# Fitting an antibody to a DUF2917 protein

The target is a DUF2917 domain-containing protein from Deltaproteobacteria bacterium ADurb.Bin510: MPEIELKRNQVLRLKPGRYQVHSGCLWLTVRGQDLILEAGASCRLKGPVLAQALSATRLSLRPAPGGLRRLSLRVG

The starting binder is an antibody Fv: VH: QVQLQQSGAELARPGASVKLSCKATGYTFTNYFMQWVKQRPGQGMEWIGAIYPGLGVSRYTQKFKGKATLTADKSSSTAFMQLRSLASEDSAVYYCARRYSIEIPSPFAYWGQGTTLTVSS VL: QAVVTQESALTTSPGETVTLTCRSSTGAVTEGNYANWVQEKPDHLFTGLIGGTSDRLPGVPARFSGSLIGDKAALTITGAQTEDEAIYFCALQFGLSRVFGGGTKLTVL

The two are predicted to dock like this:
Amino acid sequence: MPEIELKRNQVLRLKPGRYQVHSGCLWLTVRGQDLILEAGASCRLKGPVLAQALSATRLSLRPAPGGLRRLSLRVG
Amino acid sequence: QVQLQQSGAELARPGASVKLSCKATGYTFTNYFMQWVKQRPGQGMEWIGAIYPGLGVSRYTQKFKGKATLTADKSSSTAFMQLRSLASEDSAVYYCARRYSIEIPSPFAYWGQGTTLTVSS
Amino acid sequence: QAVVTQESALTTSPGETVTLTCRSSTGAVTEGNYANWVQEKPDHLFTGLIGGTSDRLPGVPARFSGSLIGDKAALTITGAQTEDEAIYFCALQFGLSRVFGGGTKLTVL
């Protein structure tokens, strides 16, 4: 699986897809909302999302399911 | 019955620091971002930034980096904003605010009553 | 740095429809700016009305609606009432930041 590595305070625009945080912590800004994703959490993004790493963070991207995509947010 | 109870009016001298508080009741304090907003008469409102009390992490509008520091005390369910190096332009009413829910993108749904800060020579 | 502009004042009458607007200096307001509308009544009484351009918060009267009109966000009050006399602020999201407009003083005569 391709991994994305972020340094503390790095901001990245994430493409749509399913993400899993392996280590670190992200502050997501999605659909006008603020969300925290900690290590072990996952989410599905329907559109581009700004993410700020709150510490050194490793996450992986998986393909979105099927031809229909839904925003699925898990706050852990 | 989300309630945000802010500390009382402050009078300060230029160059001083002040610490304003926002006590939260009626919900789990650590699970919601707290927004801070500045209002000057006739000048509208400015978003200062936000803190997530569960982790103590904060984000600021560029203008307020170095001016404001957001903190939270989980044991008292209280958010704080410290303003340093006070000047006359810091005289304003300051509010804390919270979102309605995750489903509705409305970060300014519930508001504290405001704290008036007067900086005078 | 974005500037958000609102009418400084508007006057309407009970029963009339009035529309307040919210413009961005960076271009057209879109759904991606997640416009919020907030009401301020005397003694600093703030209440959220609308989030995400058009999502009315529970308890907000149905006469309040949010939309995009042309290149602006809009708050429409259909059948204004005397208790709607207040200051109305919009806030727009730009990336990681939120920017408020200057507020519109609505007078209902």
């Amino acid at each position: 699986m391709p991994e994305i590595e972020l340094k503390r305070n790095q901001v990245l625009r994430l493409k749509p897809g399913r993400y899993q945080v392996h280590s670190g912590c992200l502050w997501l800004t999605v659909r006008g909302q603020d969300l925290i994703l900690e290590a072990g959490a996952s989410c599905r993004l329907k559109g581009p999302v700004l993410a700020q790493a709150l510490s050194a963070t490793r996450l992986s991207l998986r393909p979105a399911p099927g031809g229909l995509r839904r925003l699925s947010l898990r706050v852990g | 019955q989300v309630q945000l109870q802010q500390s009382g009016a402050e009078l300060a001298r230029p160059g001083a620091s002040v610490k304003l508080s926002c006590k939260a009741t009626g919900y789990t304090f650590t699970n919601y971002f707290m927004q801070w907003v500045k209002q000057r008469p006739g000048q509208g409102m400015e978003w200062i930034g936000a803190i997530y009390p569960g982790l103590g992490v904060s984000r600021y509008t560029q203008k307020f980096k170095g001016k404001a520091t957001l903190t939270a005390d989980k044991s008292s369910s209280t958010a704080f904003m410290q303003l340093r190096s006070l000047a006359s332009e810091d005289s304003a009413v300051y509010y804390c605010a919270r979102r309605y829910s995750i489903e509705i993108p409305s970060p300014f749904a519930y508001w504290g009553q405001g704290t008036t800060l007067t900086v005078s020579s | 740095q974005a500037v958000v502009t609102q009418e400084s004042a508007l006057t309407t009458s009970p029963g009339e429809t009035v529309t307040l607007t919210c413009r961005s200096s960076t271009g057209a307001v879109t759904e991606g700016n997640y416009a919020n509308w907030v009401q301020e009544k005397p003694d600093h009484l703030f209440t959220g009305l609308i989030g995400g351009t058009s999502d009315r918060l529970p308890g907000v009267p149905a006469r309040f609606s949010g939309s995009l009109i042309g290149d602006k966000a809009a708050l429409t009050i259909t059948g204004a009432q005397t208790e709607d006399e207040a200051i109305y602020f919009c806030a727009l999201q730009f990336g990681l930041s939120r920017v408020f407009g200057g507020g519109t003083k609505l007078t209902v005569l």

The site lies mostly on the target's strands. Antibody residues carry H: or L: for the heavy or light chain and are numbered sequentially along each; target residues have no prefix. Initially, H:Phe33 rests on Trp27, Asp34 and Ile36, H:Arg59 and L:Arg98 form salt bridges with Asp34, and the CDR-H3 backbone hydrogen-bonds to Gln33.

All structures and binding effects here are computed, not measured. Each variant is built on the best design so far, the incumbent, and compared with it.

## The heavy chain around Trp27 and Leu54

The first variant, H:N31H + H:L55Y + H:S58G, is predicted to help binding. The pose shifts, and where H:Leu55 touched Ile36, the larger tyrosine lies against Cys25, Leu54 and Ser55, hydrogen-bonding to Glu38 and, through its backbone, Arg8. H:His31 reaches Arg74, and the H:Gly58 backbone bonds to Gln52. Together these gains apparently outweigh losses that include H:Arg59's salt bridge. All three mutations carry forward.

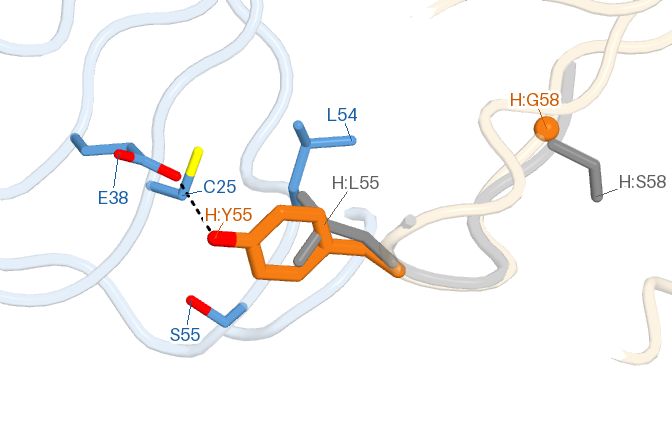
H:L55Y and H:S58G near Cys25, Glu38, Leu54 and Ser55, with the old binder laid onto the new pose; old side chains are gray, new ones orange and target residues blue. These views use one predicted model apiece and draw its polar contacts as dashes; the description keeps to bonds found in a majority of the models.

With H:H31N + H:F33P + H:Y55L + H:G58T, predicted binding deteriorates sharply. No reliable pose emerges, so the new contacts are unknown. The variant removes all three recent additions, and proline lacks both the aromatic ring and the backbone NH of H:Phe33, whose main chain bonds to Gly76 in the incumbent.

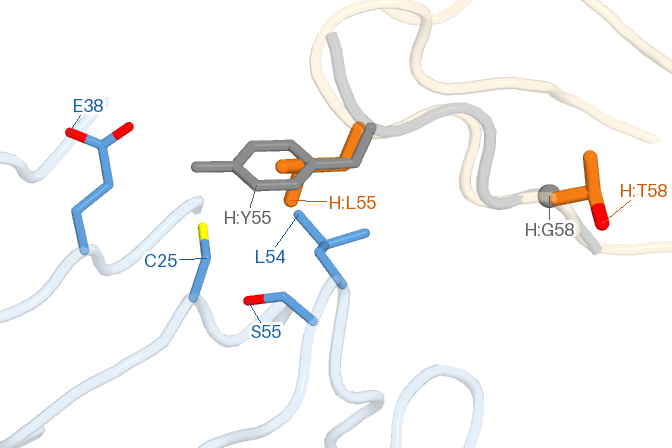
H:Y55L and H:G58T overlaid on the incumbent's pose, near Cys25, Glu38, Leu54 and Ser55.

With H:F33I + H:V57L + H:E103S, the modelled complex seems more loosely bound. H:Ile33 keeps Trp27 but loses Ile36, while H:Ser103 gives up Val75 and a backbone bond to Gln33. H:Leu57 adds contact with Gln52, apparently too little to compensate.

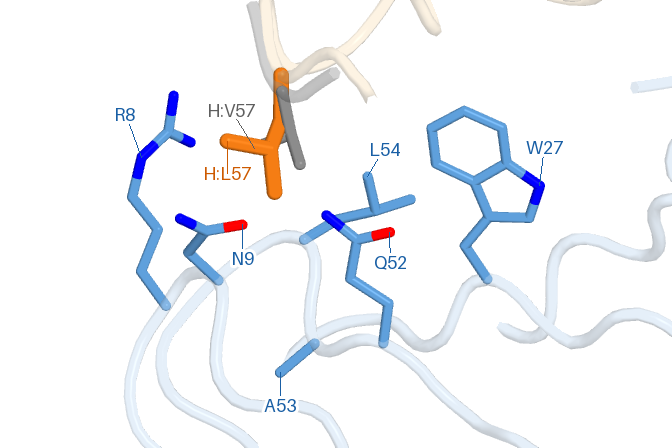
H:V57L among Arg8, Asn9, Trp27, Gln52 and Leu54.

The H:F33I + H:Y55L variant's predicted affinity decreases. Isoleucine keeps the phenylalanine's neighbors but loses the backbone bond to Gly76; leucine keeps Cys25 and Leu54 but releases Arg8 and Ser55. Aliphatic side chains may cover this surface less fully than the two rings.

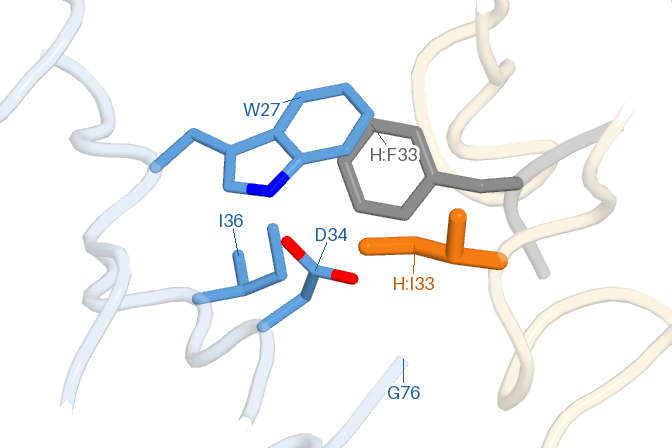
H:F33I beside Trp27, Asp34, Ile36 and Gly76.

Grafting H:R59Y + H:R99N + H:E103Q onto the incumbent greatly loosens its predicted grip, leaving its placement uncertain. In the incumbent, H:Arg59 lies on Trp27 and hydrogen-bonds to Thr29 and Gln52, while H:Arg99 bonds to the backbone of Val75 and Gly76. The replacements may be unable to reproduce that network.

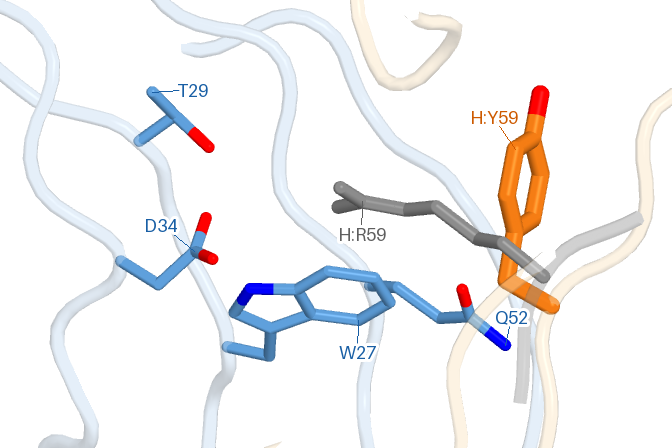
H:R59Y beside Trp27, Thr29, Asp34 and Gln52.

Following H:F33W + H:I104F, the complex shows severely impaired predicted binding, with no dependable pose. H:Ile104 only grazed Gln33, whereas H:Phe33 sat among Trp27, Asp34, Ile36 and Gly76. Tryptophan may overfill that space, though either mutation could be responsible.

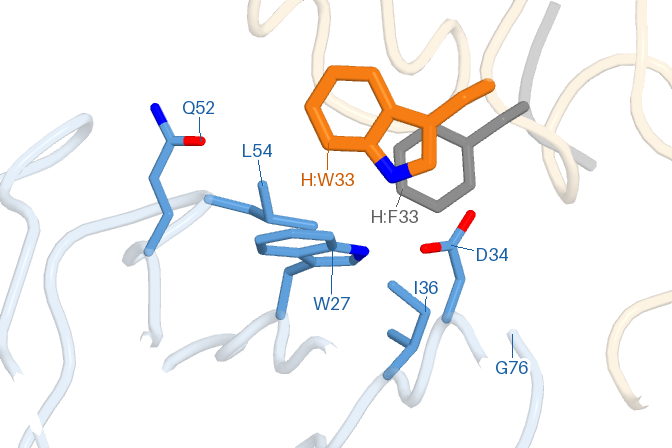
H:F33W among Trp27, Asp34, Ile36, Gln52, Leu54 and Gly76.

## The flanks: Arg13, Arg8 and the target's tail

Next comes H:Y52H + L:G95E, which is predicted to help binding. L:Gly95 merely brushed Thr29; glutamate reaches Leu50 and forms a salt bridge with Arg13. H:His52 keeps the tyrosine's contacts with Ile36 and Leu54 but drops its hydrogen bond to Arg74. The new charge pair is a plausible explanation, though it is not tested alone. Both mutations join the incumbent.

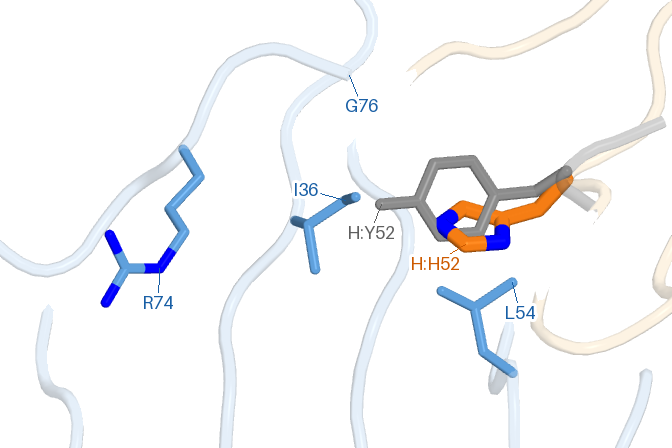
H:Y52H near Ile36, Leu54, Arg74 and Gly76.

For H:Y55E + H:R99G, computed binding falls far below the incumbent's, and no trustworthy pose is found. Glutamate would put a charge where tyrosine covered the nonpolar Cys25 and Leu54, while glycine removes the side chain holding Val75 and Gly76.

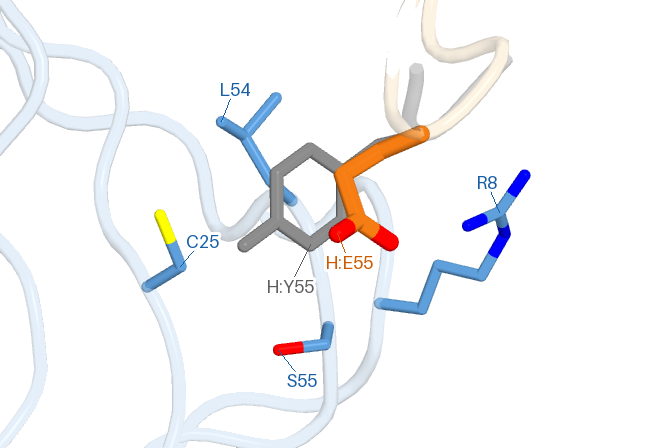
H:Y55E beside Arg8, Cys25, Leu54 and Ser55.

With H:R99G + H:Y100G + H:S101D + L:T30G, the modelled complex seems more tightly bound. H:Gly99 releases the target's tail, but CDR-H1 takes up contact: H:Tyr32 and H:Phe33 meet Val75, and the backbone bond to Gly76 passes from H:Phe33 to H:His31. H:Asp101 gains a backbone bond to Gln33, H:Gly100 skims Val75, and L:Gly30 makes no lasting contact.

The paired glycines may let CDR-H3 settle differently. All four mutations are kept, and since H:R99G is tolerated here, H:Y55E looks the likelier problem in the previous variant.

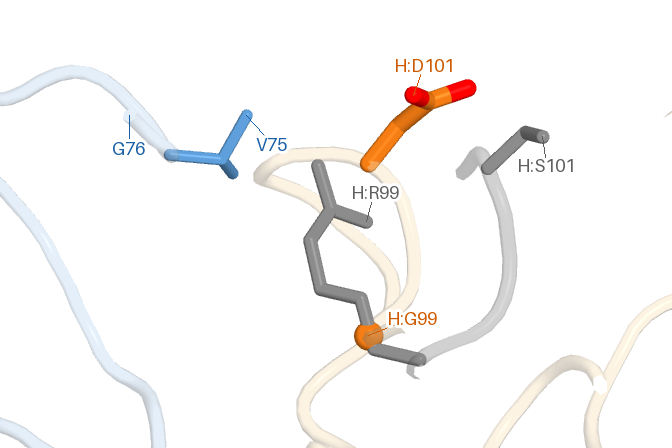
H:R99G and H:S101D with Val75 and Gly76.

## The center around Trp27 and Asp34

The H:Y55L + H:R59W variant's predicted affinity drops steeply, and its pose is unresolved. It sacrifices the ring over Cys25 and Leu54 along with H:Arg59, which in this incumbent again pairs with Asp34. Tryptophan offers surface but cannot supply that charge.

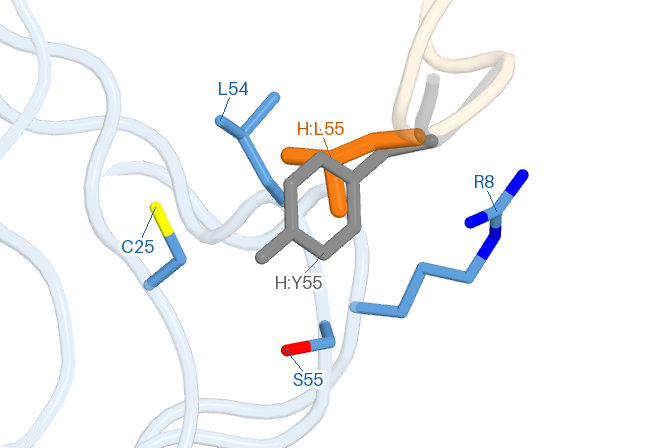
H:Y55L overlaid on the incumbent's pose, near Arg8, Cys25, Leu54 and Ser55.

Adding H:R59Y + H:G100A + H:S106R + L:Y34R loosens the predicted grip drastically. In a shifted pose, H:Tyr59 touches Val11, Trp27 and Gln52 but makes neither the arginine's hydrogen bonds nor its salt bridge, a likely cost. L:Arg34 bonds to the Arg31 backbone, while H:Ala100 and H:Arg106 find no stable partner on the target.

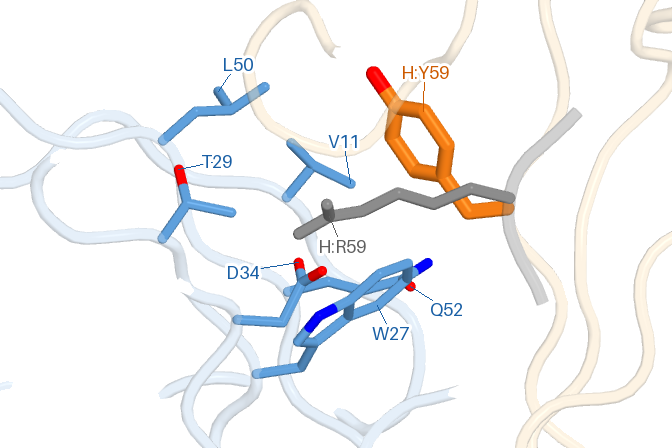
H:R59Y among Val11, Trp27, Thr29, Asp34, Leu50 and Gln52.

Following H:F33L + H:I104L, computed binding is badly impaired. H:Leu33 loses Ile36 and Val75, H:Leu104 loses the backbone bond to Gln33, and H:His31's bond to Gly76 disappears. Both mutations preserve hydrophobicity, which suggests that shape matters at one or both positions.

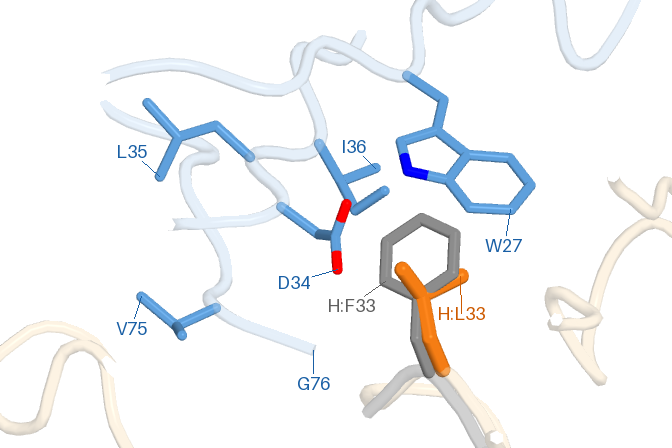
H:F33L among Trp27, Asp34, Leu35, Ile36, Val75 and Gly76.

The combination H:H31N + H:F33I + L:E95G is predicted to hurt binding. Both flanks give way: H:Asn31 and H:Ile33 largely let go of the tail, and L:Gly95 cannot pair with Arg13. A new salt bridge from L:Asp55 to Arg31 apparently does not make up the difference.

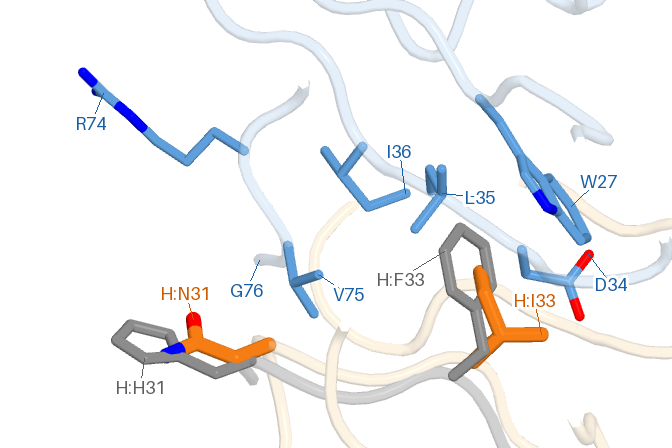
H:F33I and H:H31N near Trp27, Asp34, Ile36, Arg74, Val75 and Gly76.

## Around the Arg31 loop and the Gln52 strand

With H:D101S + H:I102P + L:N33D, predicted binding deteriorates relative to the incumbent. H:Ser101 loses the backbone bond to Gln33, and H:Pro102 keeps Val75 but not Leu35. Proline may constrain the loop unfavorably. Neither the old nor the new residue at L:33 steadily touches the target.

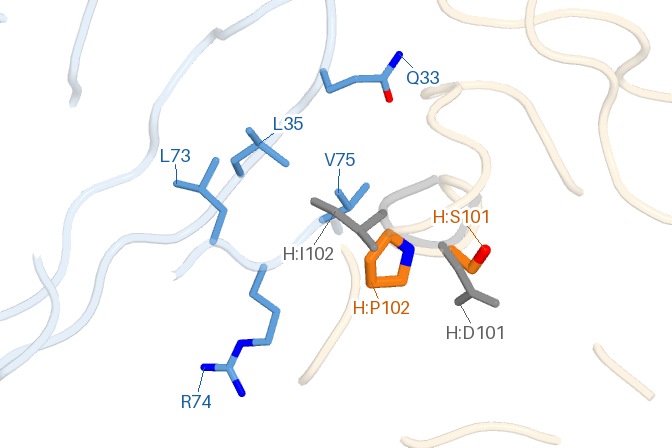
H:I102P and H:D101S near Gln33, Leu35, Leu73, Arg74 and Val75.

With H:T30L + H:G58V + H:R59I + L:Q93I, the modelled complex seems far more loosely bound, and its geometry is uncertain. Isoleucine cannot replace H:Arg59's polar bonds, and valine may disturb the backbone through which H:Gly58 holds Gln52. The other mutations, beside Gly76 and Gly32, could also contribute.

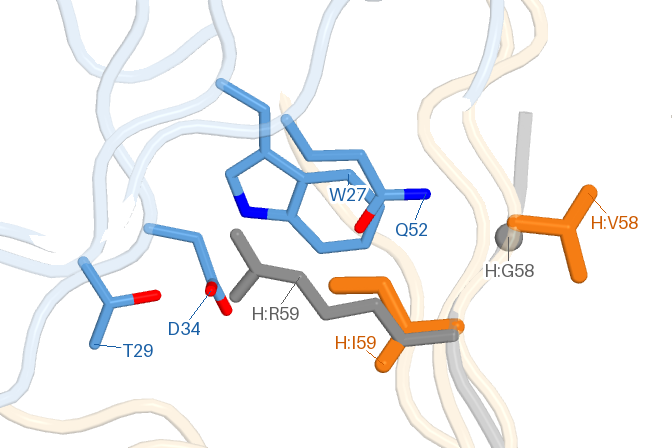
H:R59I and H:G58V overlaid on the incumbent's pose, near Trp27, Thr29, Asp34 and Gln52.

The H:V57F + L:L96F variant's expected affinity decreases greatly. H:Val57 nestled among Arg8, Asn9, Trp27, Gln52 and Leu54; phenylalanine retains only Leu54, suggesting that it does not fit. L:Phe96 keeps Leu50 and adds Val11 and Gln52 without rescuing the variant.

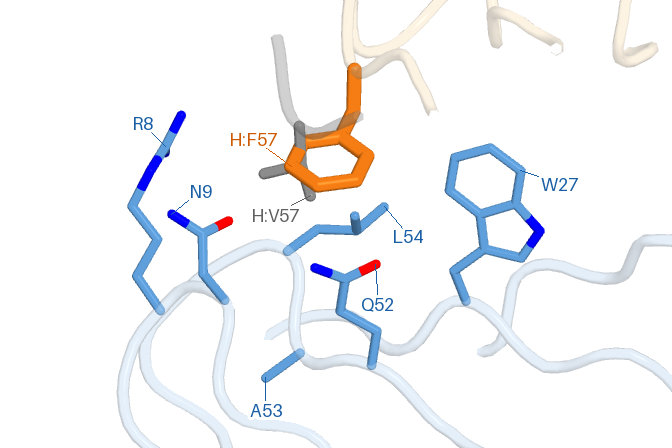
H:V57F among Arg8, Asn9, Trp27, Gln52 and Leu54.

Grafting H:Y32L + L:Y34Q + L:L96I onto the incumbent loosens its predicted grip. Each position keeps its partners: Val75 for H:Leu32, Arg31 and Gly32 for L:Gln34, and Leu50 for L:Ile96. H:Leu32 even adds Gly76. These contacts do not explain the decline, though H:His31, H:Phe33 and H:His52 each lose an interaction with the tail.

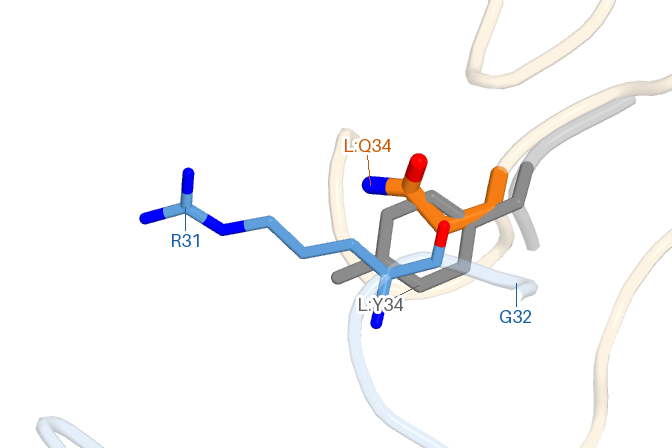
L:Y34Q beside Arg31 and Gly32.

## The whole interface

The best design carries H:N31H + H:Y52H + H:L55Y + H:S58G + H:R99G + H:Y100G + H:S101D + L:T30G + L:G95E. Its interface is confidently modelled, and it is predicted to bind far better than the start.

Its sequence is: VH: QVQLQQSGAELARPGASVKLSCKATGYTFTHYFMQWVKQRPGQGMEWIGAIHPGYGVGRYTQKFKGKATLTADKSSSTAFMQLRSLASEDSAVYYCARGGDIEIPSPFAYWGQGTTLTVSS VL: QAVVTQESALTTSPGETVTLTCRSSTGAVGEGNYANWVQEKPDHLFTGLIGGTSDRLPGVPARFSGSLIGDKAALTITGAQTEDEAIYFCALQFELSRVFGGGTKLTVL

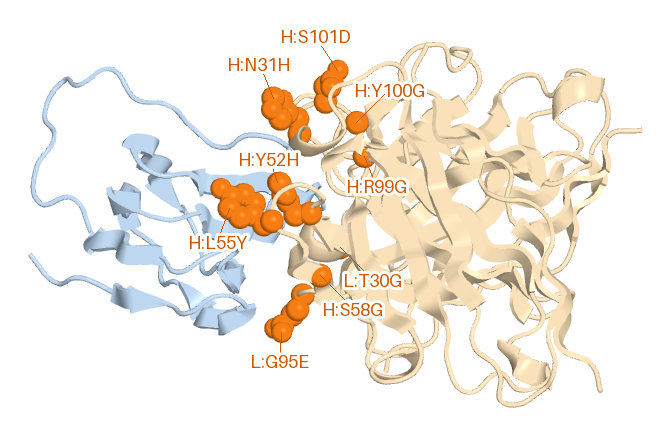
The final complex, with the target pale blue, the binder pale orange and side chains that differ from the start as orange spheres.

Because mutations always arrive in groups, preferences at single positions are inferences. At the center, the predictions favor phenylalanine at H:33 against Trp27 and Ile36, and arginine at H:59 to link Thr29, Gln52 and Asp34. Beside them, they favor tyrosine at H:55 over Cys25 and Leu54, compact valine at H:57 and glycine at H:58.

Farther out, they favor glutamate at L:95 facing Arg13, a CDR-H1 that holds Val75 and Gly76, and a glycine-containing CDR-H3 whose backbone bonds to Gln33 while H:Ile102 covers Leu35. L:Arg98 also pairs with Asp34, though it is never varied.

The predictions argue against trading H:Arg59 for an aromatic or aliphatic residue, replacing H:Tyr55 with leucine or glutamate, enlarging H:Val57, or making H:Phe33 either bigger or smaller.